Target, a tail assembly chaperone: MEIELNINGEIKKFTRTKPLSLADTLLALELQLKQQKRAEKESETAKDLKDNLSDICEFLSKFFDNQFSLKEAYEGLDPKSIATVNRFVEQALGGEDENL

Starting binder, a nanobody (VHH) of 126 residues: EVQLLESGGGEVQPGGSLRLSCAASGFTISSVPTSWYRQAPGKQREWVSTIISSRLIYYAESVKGRFTISRDNAKNTLYLQMSSLRAEDTAVYYCAATSPEREGSFLFFKHFFDYWGQGTLVTVKP

The two are predicted to dock like this:
């Protein structure tokens, strides 16, 4: 599993090589709980949007074994790559693409 | 043209069940995040549930364990199976979808749901 970040003007590639474990499942469940609570809010502010992105970036940093910080993910992640993060979350929850 | 059409609302006794349907046209229902919202008389519209994929499913705490969201790709339809209904579940229920061109950005915020149905009324009798 790989992801690219723009860090200080350079595109850097990060690779996760360790197998998925229940620790990864917990990271994904924690993100889901945060996203659920955020969806229950009546009004969305600019801070709410930023906090949601920060939660996604925290998951990503931890999922890649802290090879990059939350700040580096937040500032360097291409907005279109959020769909890729969703696929990582699904795999951590026990997705079926190990052999597909 | 994207259209969403809810159906399945009606009157039900407390503890009863209903299944709401939302037929989509103009896009593939499984290609974007889709949600149910509800609006009780005199209240703001509130989030009920969102499905992004078979493993990315979210529920408001007030409905968790009682409601199940699902999609049927062959029928291009979003469902909300409601059980153990309570008087506070009385509302107009709306389905909503993110525009296909947004491709999975910002999964939950109602600012990113571009398309809304006209709603279907659910009344849970006292």
């Amino acid at each position: 599993m790989e992801i690219e970040l723009n860090i200080n003007g350079e595109i850097k590639k990060f690779t996760r090589t360790k197998p998925l474990s229940l620790a990864d499942t917990l990271l994904a469940l924690e993100l889901q709980l945060k996203q659920q609570k955020r969806a229950e809010k009546e009004s969305e502010t600019a801070k709410d949007l930023k906090d949601n992105l920060s939660d996604i970036c925290e998951f990503l940093s931890k999922f890649f074994d802290n090879q990059f910080s939350l700040k580096e993910a937040y500032e360097g992640l291409d907005p279109k790559s959020i769909a890729t993060v969703n696929r990582f979350v699904e795999q951590a929850l026990g997705g079926e693409d190990e052999n597909l | 043209e994207v259209q969403l059409l809810e159906s399945g609302g009606g009157e039900v006794q407390p503890g009863g069940s209903l299944r709401l349907s939302c037929a989509a046209s103009g896009f593939t229902i499984s290609s974007v995040p889709t949600s149910w919202y509800r609006q009780a008389p005199g209240k703001q519209r509130e989030w009920v549930s969102t499905i992004i994929s078979s493993r990315l499913i979210y529920y408001a705490e007030s409905v968790k364990g009682r409601f199940t969201i699902s999609r049927d790709n062959a029928k291009n339809t979003l469902y909300l199976q409601m059980s153990s209904l309570r008087a506070e579940d009385t509302a107009v229920y709306y389905c909503a979808a993110t525009s296909p061109e947004r491709e999975g950005s910002f999964l939950f915020f109602k600012h990113f749901f571009d398309y809304w149905g006209q709603g279907t009324l659910v009344t849970v009798k006292p």

Residues are numbered sequentially along each chain, not by an antibody scheme. The site on the target is mostly helical. It offers polar side chains such as Gln32, Gln35, Gln36 and Asn86, charged ones such as Glu40, Lys80 and Glu90, and aliphatic ones such as Leu49, Leu53, Ile56 and Ile82. All structures and effects on binding are computed, and none has been tested by experiment.

The first design carries Y58F in CDR2. The starting nanobody has no reliable pose on the target, so no contacts can be assigned to its Tyr58. The variant ranks about the same and is not kept. Removing the hydroxyl leaves the pose unresolved.

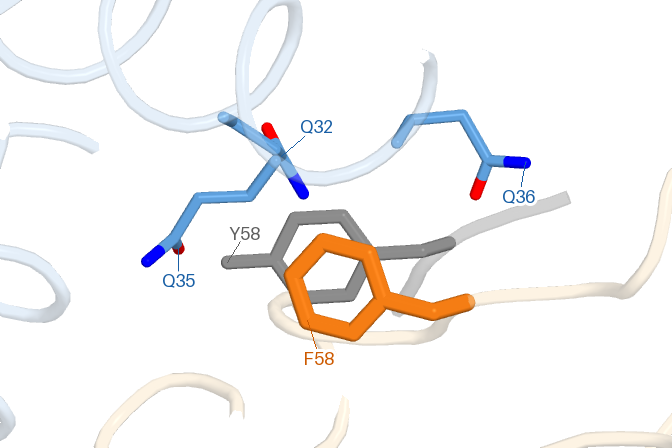
Y58F, with the old side chain in gray, the new one in orange, and target Gln32, Gln35 and Gln36 in blue. In every panel, a dashed line is a polar contact in that particular model; the discussion ignores those that don't recur across predictions.

F109W enlarges an aromatic residue in CDR3 whose contacts are likewise unknown. The mutation is computed to be favorable, and this becomes the best design so far. The nanobody now takes a defined pose, with Trp109 against target Ala39. The broader indole ring may help to seat the loop.

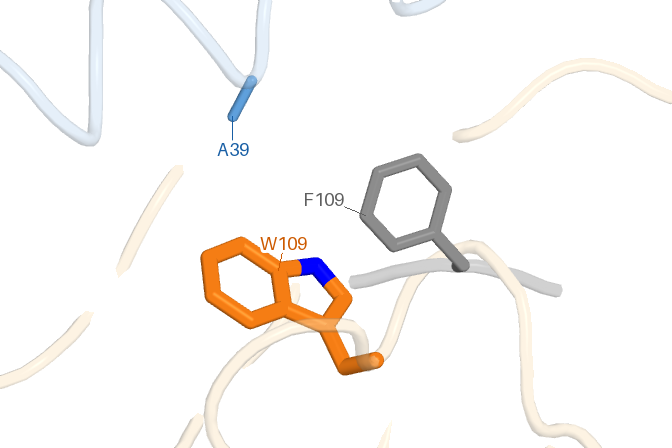
F109W beside target Ala39, with the old binder laid onto the new pose.

S53E replaces a CDR2 serine that hydrogen-bonds to target Glu90. The design comes out ahead in the prediction and is carried forward. Glu53 still touches Glu90 but loses the hydrogen bond. Binder Ser54 gains a backbone hydrogen bond to that target residue, binder Leu56 packs against it, and binder Trp109 reaches target Gln35, while binder Arg71 and Leu107 give up contacts. Since two neighboring carboxylates should repel, the benefit probably comes from the way the surrounding loop settles.

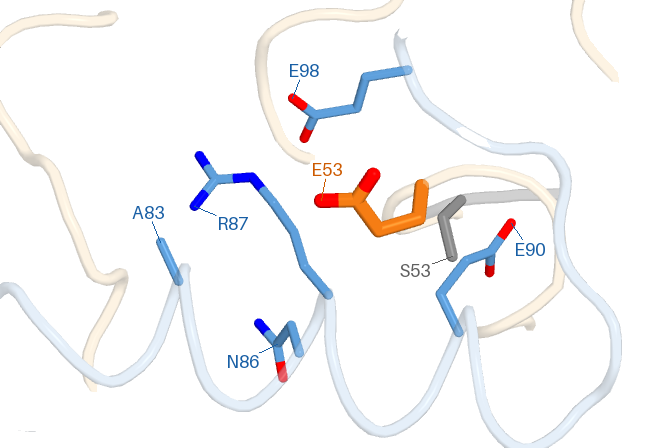
S53E with target Asn86, Arg87 and Glu90.

S54R alters the next serine, which hydrogen-bonds to target Glu90 through both backbone and side chain. The prediction is essentially unchanged, and the serine stays. Arg54 keeps the backbone bond, forms a salt bridge with Glu90 and bonds to the backbone of target Gly95. These gains may only repay the cost of desolvating and ordering a long side chain.

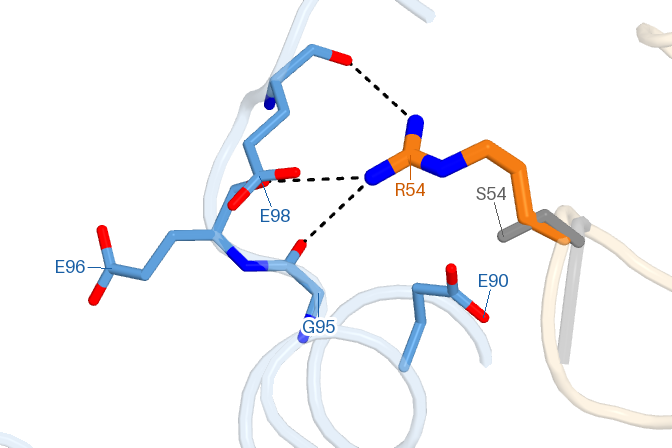
S54R with target Glu90, Gly95, Glu96 and Glu98.

R55F replaces a CDR2 arginine whose backbone hydrogen-bonds to target Gln32 and Glu90. The arginine also lies along target Glu90, Leu93, Gly94 and Gly95, bonding to the Gly94 backbone. The mutation is predicted to weaken binding greatly and is dropped. No dependable pose remains, perhaps because a rigid ring cannot supply arginine's combination of flexible stem and polar tip.

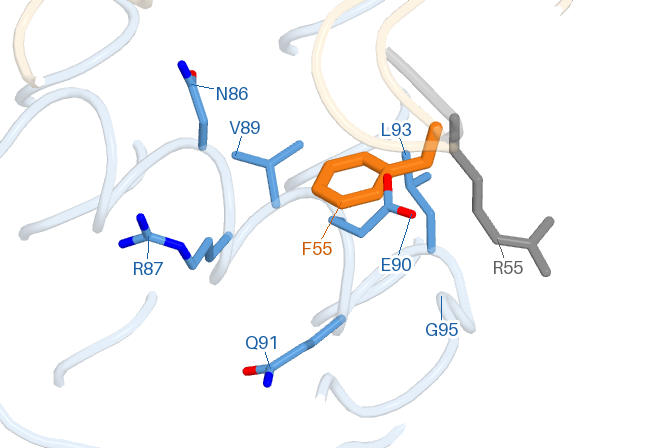
R55F laid onto the earlier design's pose, near target Glu90, Leu93 and Gly95.

S105I changes a CDR3 serine that has no persistent contact with the target. It ranks level with the best design so far and is not adopted. Ile105 meets target Pro79, and binder Phe108 settles against target Asn52, but this added packing seems to be worth little.

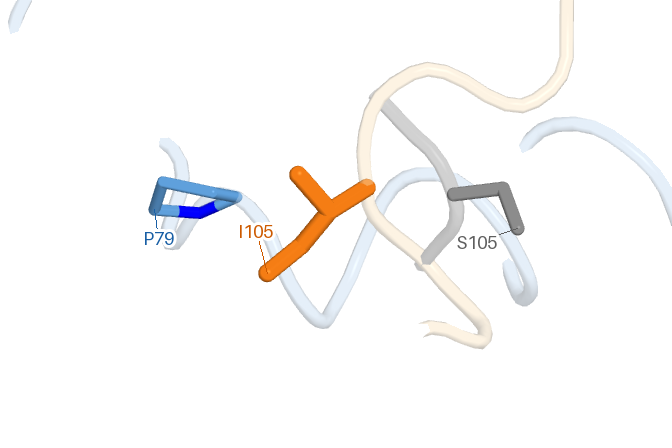
S105I beside target Pro79.

F108Y adds a hydroxyl to a CDR3 ring that only grazes target Asn52. The computed effect is neutral, and phenylalanine is retained. Tyr108 finds no lasting partner. Binder Phe106 gains contact with target Gln35 and Ile56 as binder Trp109 leaves Gln35, in what may be an even trade.

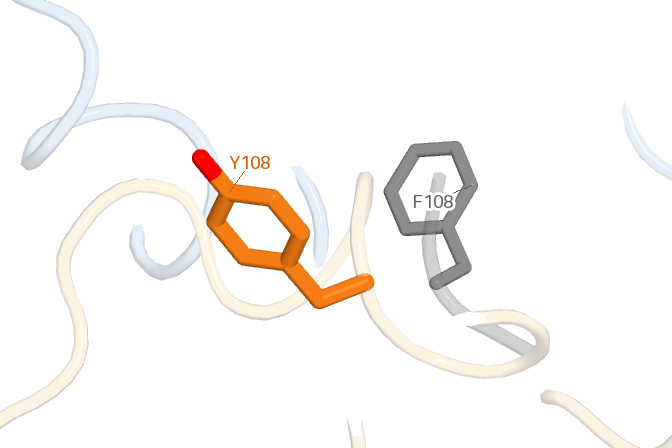
F108Y with the old binder laid onto the new pose and no target residue close enough to draw.

L56Y replaces a CDR2 leucine that rests against target Asn86, Val89 and Glu90. The design ranks far lower and is set aside. It can no longer be placed reliably on the target, and a plausible reason is that tyrosine is too long for the space against this helix.

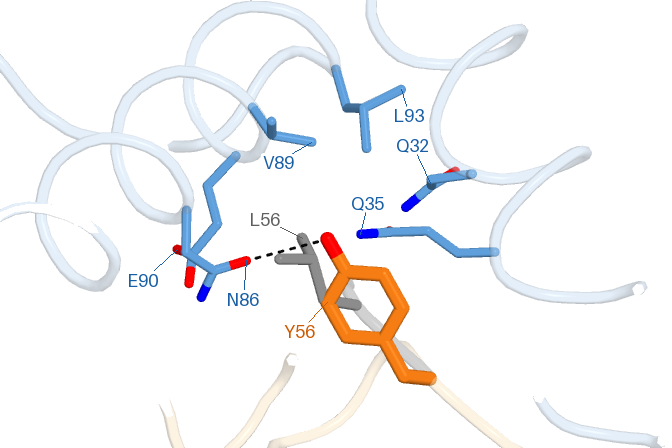
L56Y among target Gln32, Asn86, Val89, Glu90 and Leu93.

S105N returns to the CDR3 serine that lacks a steady partner. It comes out far ahead in the prediction and becomes the best design so far. Asn105 packs against target Pro79, binder Glu103 forms a salt bridge with target Lys80, and binder Gly104 makes a backbone-to-backbone hydrogen bond with target Ala83. Binder Glu53 also reaches target Asn86, while binder Trp109 and Lys110 lose packing on target Gln35 and Ala39, respectively. Isoleucine touches Pro79 too, without benefit, so asparagine probably acts by favoring a loop shape that aligns its neighbors' polar groups.

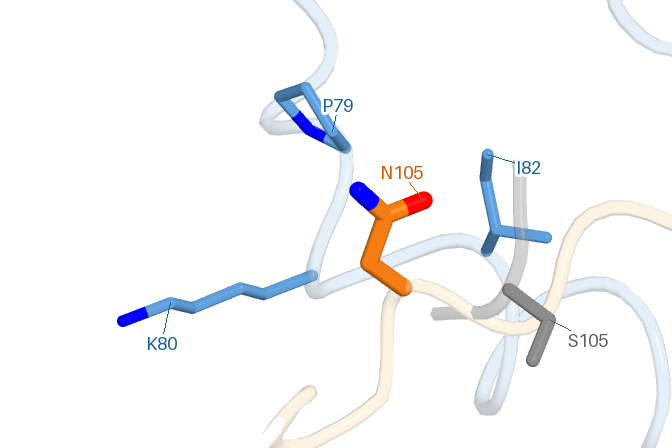
S105N with target Pro79, Lys80 and Ile82.

R55P/F106L/L107Y changes both loops. Binder Arg55 now has a salt bridge to target Glu90 as well as its backbone bonds, Phe106 rests on target Ala83, and Leu107 lies against target Leu53, Ile56 and Ile82. The combination is computed to be strongly unfavorable and is discarded. The pose becomes uncertain. Proline has no backbone NH to donate, and tyrosine brings a hydroxyl to an aliphatic patch, but the individual effects cannot be separated.

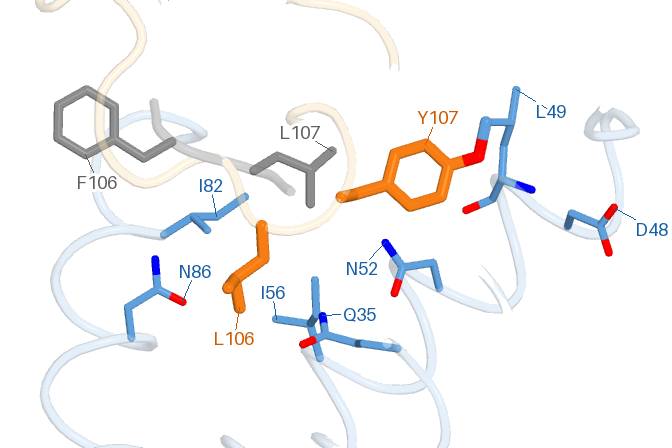
L107Y and F106L with target Leu49, Asn52, Ile56 and Ile82.

W109H shrinks the CDR3 tryptophan, which at this stage has no stable target contact. The design falls far behind in the prediction, so tryptophan stays. His109 touches target Glu44 and the pose shifts. Binder Arg55 loses its bond to target Gln32 and its salt bridge to target Glu90, binder Lys64 parts from target Glu40, and binder Glu53 comes close to the like charge of Glu90. Tryptophan may therefore support the binding orientation indirectly.

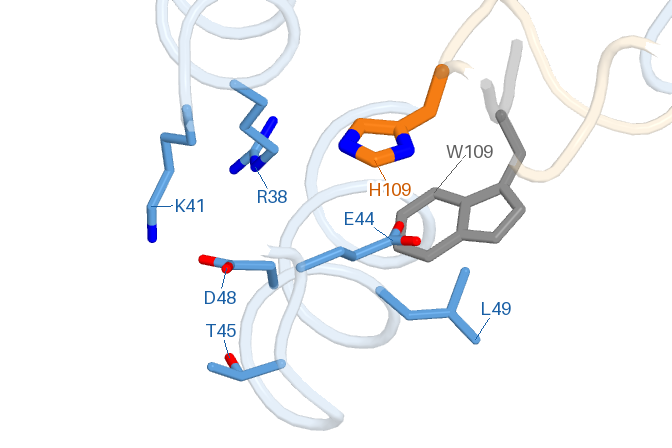
W109H with target Arg38, Lys41, Glu44 and Leu49.

E53H/R55V/Y58T recasts CDR2. Glu53 touches target Asn86 and Glu90, Arg55 bonds to target Gln32 and Glu90, and Tyr58 lies on target Gln35 and Gln36, hydrogen-bonding to the former. Binding is predicted to weaken sharply, and none of the mutations is kept. No clear pose survives. Loss of Arg55 is a reasonable suspect, given R55F, although this design does not isolate it.

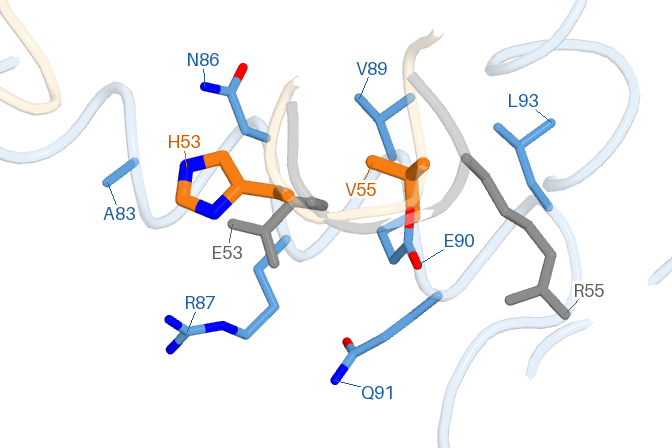
R55V and E53H laid onto the earlier design's pose, near target Asn86, Arg87, Glu90 and Leu93.

S54R/T98A/F113M changes the serine that bonds to target Glu90, together with two CDR3 residues that have no regular target contact. The design ranks higher, and all three mutations are carried forward. Arg54 retains only the backbone bond to Glu90, and Ala98 and Met113 gain no partners. Binder Asn105 adds contact with target Lys80, and binder Lys110 returns to target Ala39. An adjustment within CDR3 is possible, since S54R alone is neutral in an earlier background, but no single mutation can be credited.

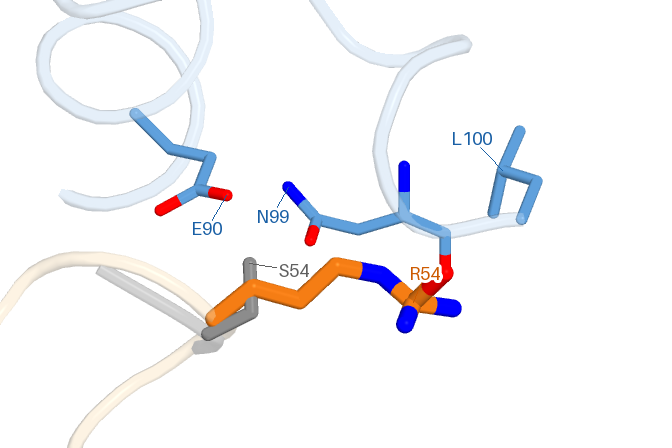
S54R with target Glu90, Asn99 and Leu100.

I29L/I52V/G104W spans all three CDRs. Ile29 has no steady target contact, Ile52 touches target Asn86, and Gly104 pairs its backbone with that of target Ala83. The set is computed to be unfavorable and is not retained. Val52 preserves the contact and Leu29 makes none, while Trp104 merely brushes target Pro79. Binder Leu56 and Leu107 gain contacts, but the Ala83 bond, the salt bridge to target Lys80 and the backbone bond from binder Arg54 to target Glu90 disappear. A bulky replacement for glycine may distort the loop, though the other mutations could contribute.

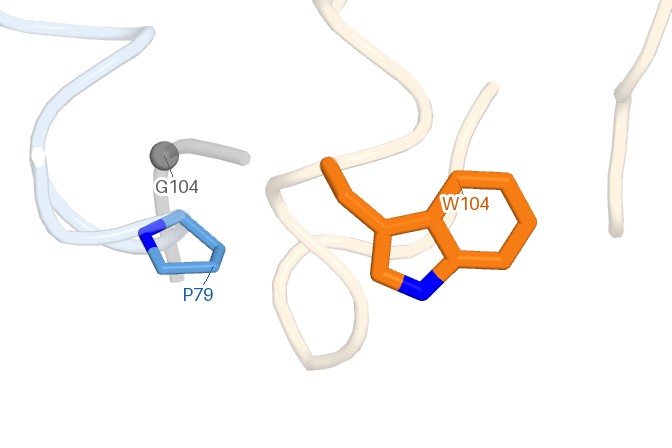
G104W beside target Pro79, with the old binder laid onto the new pose.

L107F enlarges the CDR3 leucine that sits against target Leu53 and Ile82. It ranks much lower, and leucine remains. Phe107 keeps both partners and adds target Asn52 and Ile56, while binder Asn105 loses its contact with target Lys80. The contacts do not explain so large a penalty, although a flat ring may fit here less well than a branched chain.

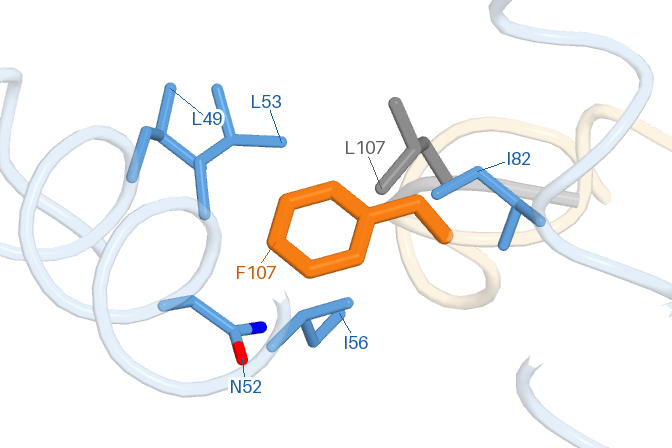
L107F among target Leu49, Asn52, Leu53, Ile56 and Ile82.

L56T/Y58R/G104A replaces the leucine on target Asn86 and Val89, the tyrosine on target Gln32, Gln35 and Gln36, and the glycine bonded to target Ala83. The design comes out far behind in the prediction and is dropped. Thr56 hydrogen-bonds to target Gln32 and Glu90, and Arg58 to target Gln32 and Gln35. However, Ala104 loses hold of the target, binder Ile52 and Glu53 leave target Asn86, and binder Arg55 loses its salt bridge. The new polar bonds apparently fail to compensate, with no one mutation identifiable as the cause.

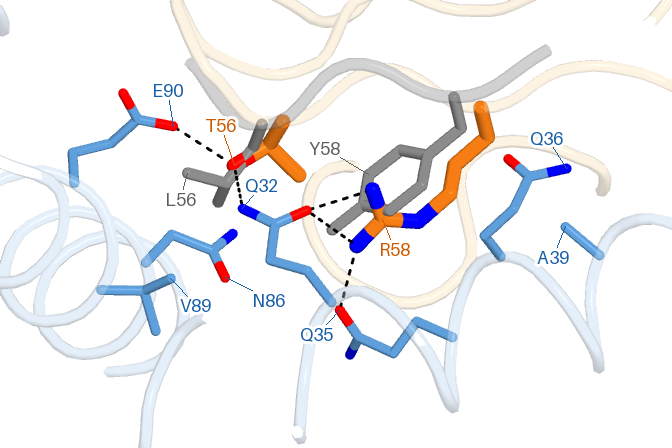
Y58R and L56T with target Gln32, Gln35, Gln36, Asn86 and Glu90.

V32T puts a hydroxyl in place of a methyl on a CDR1 valine that has no sustained target contact. It is predicted to weaken binding greatly and is not kept. Thr32 also stays off the target. Binder Lys110 gains a salt bridge to target Glu44, but binder Arg54, Glu103 and Gly104 lose their bonds to target Glu90, Lys80 and Ala83, respectively. The valine may brace the binding loops through nonpolar packing within the nanobody.

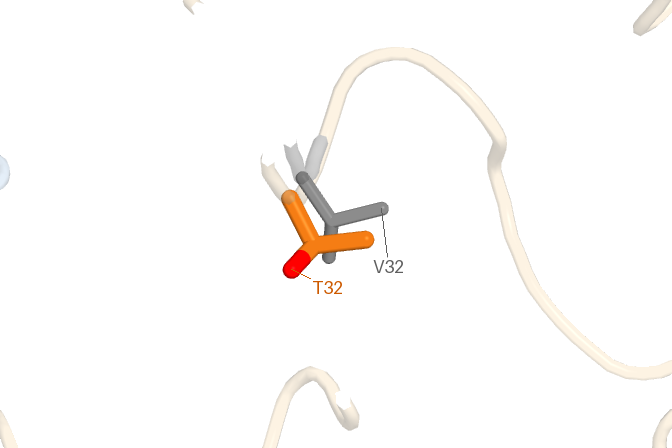
V32T, with no target residue close enough to draw.

F108N replaces the CDR3 ring that now packs against target Leu49 and Leu53. The design ranks lower and is set aside. Asn108 only skims Leu49. Binder Glu53 gains contact with target Arg87, but binder residues 103 to 105 lose interactions with target Lys80, Ala83 and Pro79. A small amide probably covers the leucines too poorly to hold the loop in place, which is consistent with the earlier tolerance of tyrosine.

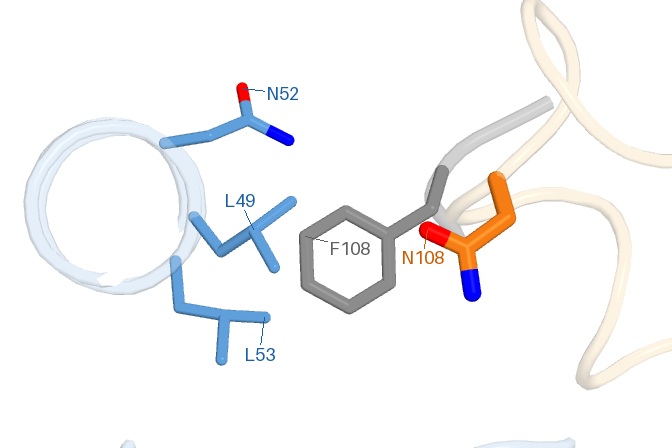
F108N with target Leu49, Asn52 and Leu53.

The best design overall carries S53E/S54R/T98A/S105N/F109W/F113M. It ranks far above the starting nanobody and has a confidently predicted interface.

Final sequence: EVQLLESGGGEVQPGGSLRLSCAASGFTISSVPTSWYRQAPGKQREWVSTIIERRLIYYAESVKGRFTISRDNAKNTLYLQMSSLRAEDTAVYYCAAASPEREGNFLFWKHFMDYWGQGTLVTVKP

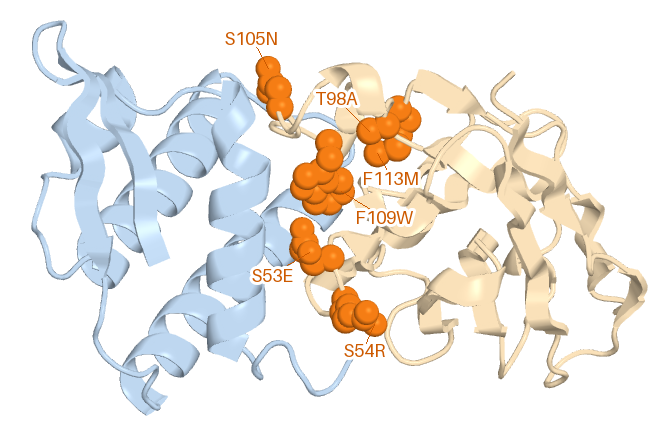
The whole final complex, with the target in pale blue, the binder in pale orange and the side chains that differ from the start as orange spheres.

The predictions favor a binder that holds this target mainly through CDR2 and CDR3. In CDR2, the backbones of residues 54 and 55 bond to target Glu90, and Arg55 adds a salt bridge and packing. Position 53 prefers glutamate to serine, while position 54 accepts serine or arginine. Leucine at 56 suits target Asn86 and Val89, and Tyr58 covers the target's glutamines. The framework contributes Trp47 against target Ala39 and Lys64 paired with target Glu40.

In CDR3, the favored arrangement is Glu103 opposite target Lys80, Gly104 bonded to target Ala83, and asparagine at 105. Leucine at 107 and an aromatic ring at 108 cover the target's aliphatic patch around Leu53. Binder Trp109 and Val32 are best retained even though neither steadily touches the target in the final model. The predictions argue against replacing binder Arg55, putting aromatic rings at 56 or 107, or placing a small polar residue at 108, and, less certainly, against adding a side chain at 104. Extra contacts tend not to help when they come at the expense of the bonds to target Glu90, Lys80 and Ala83.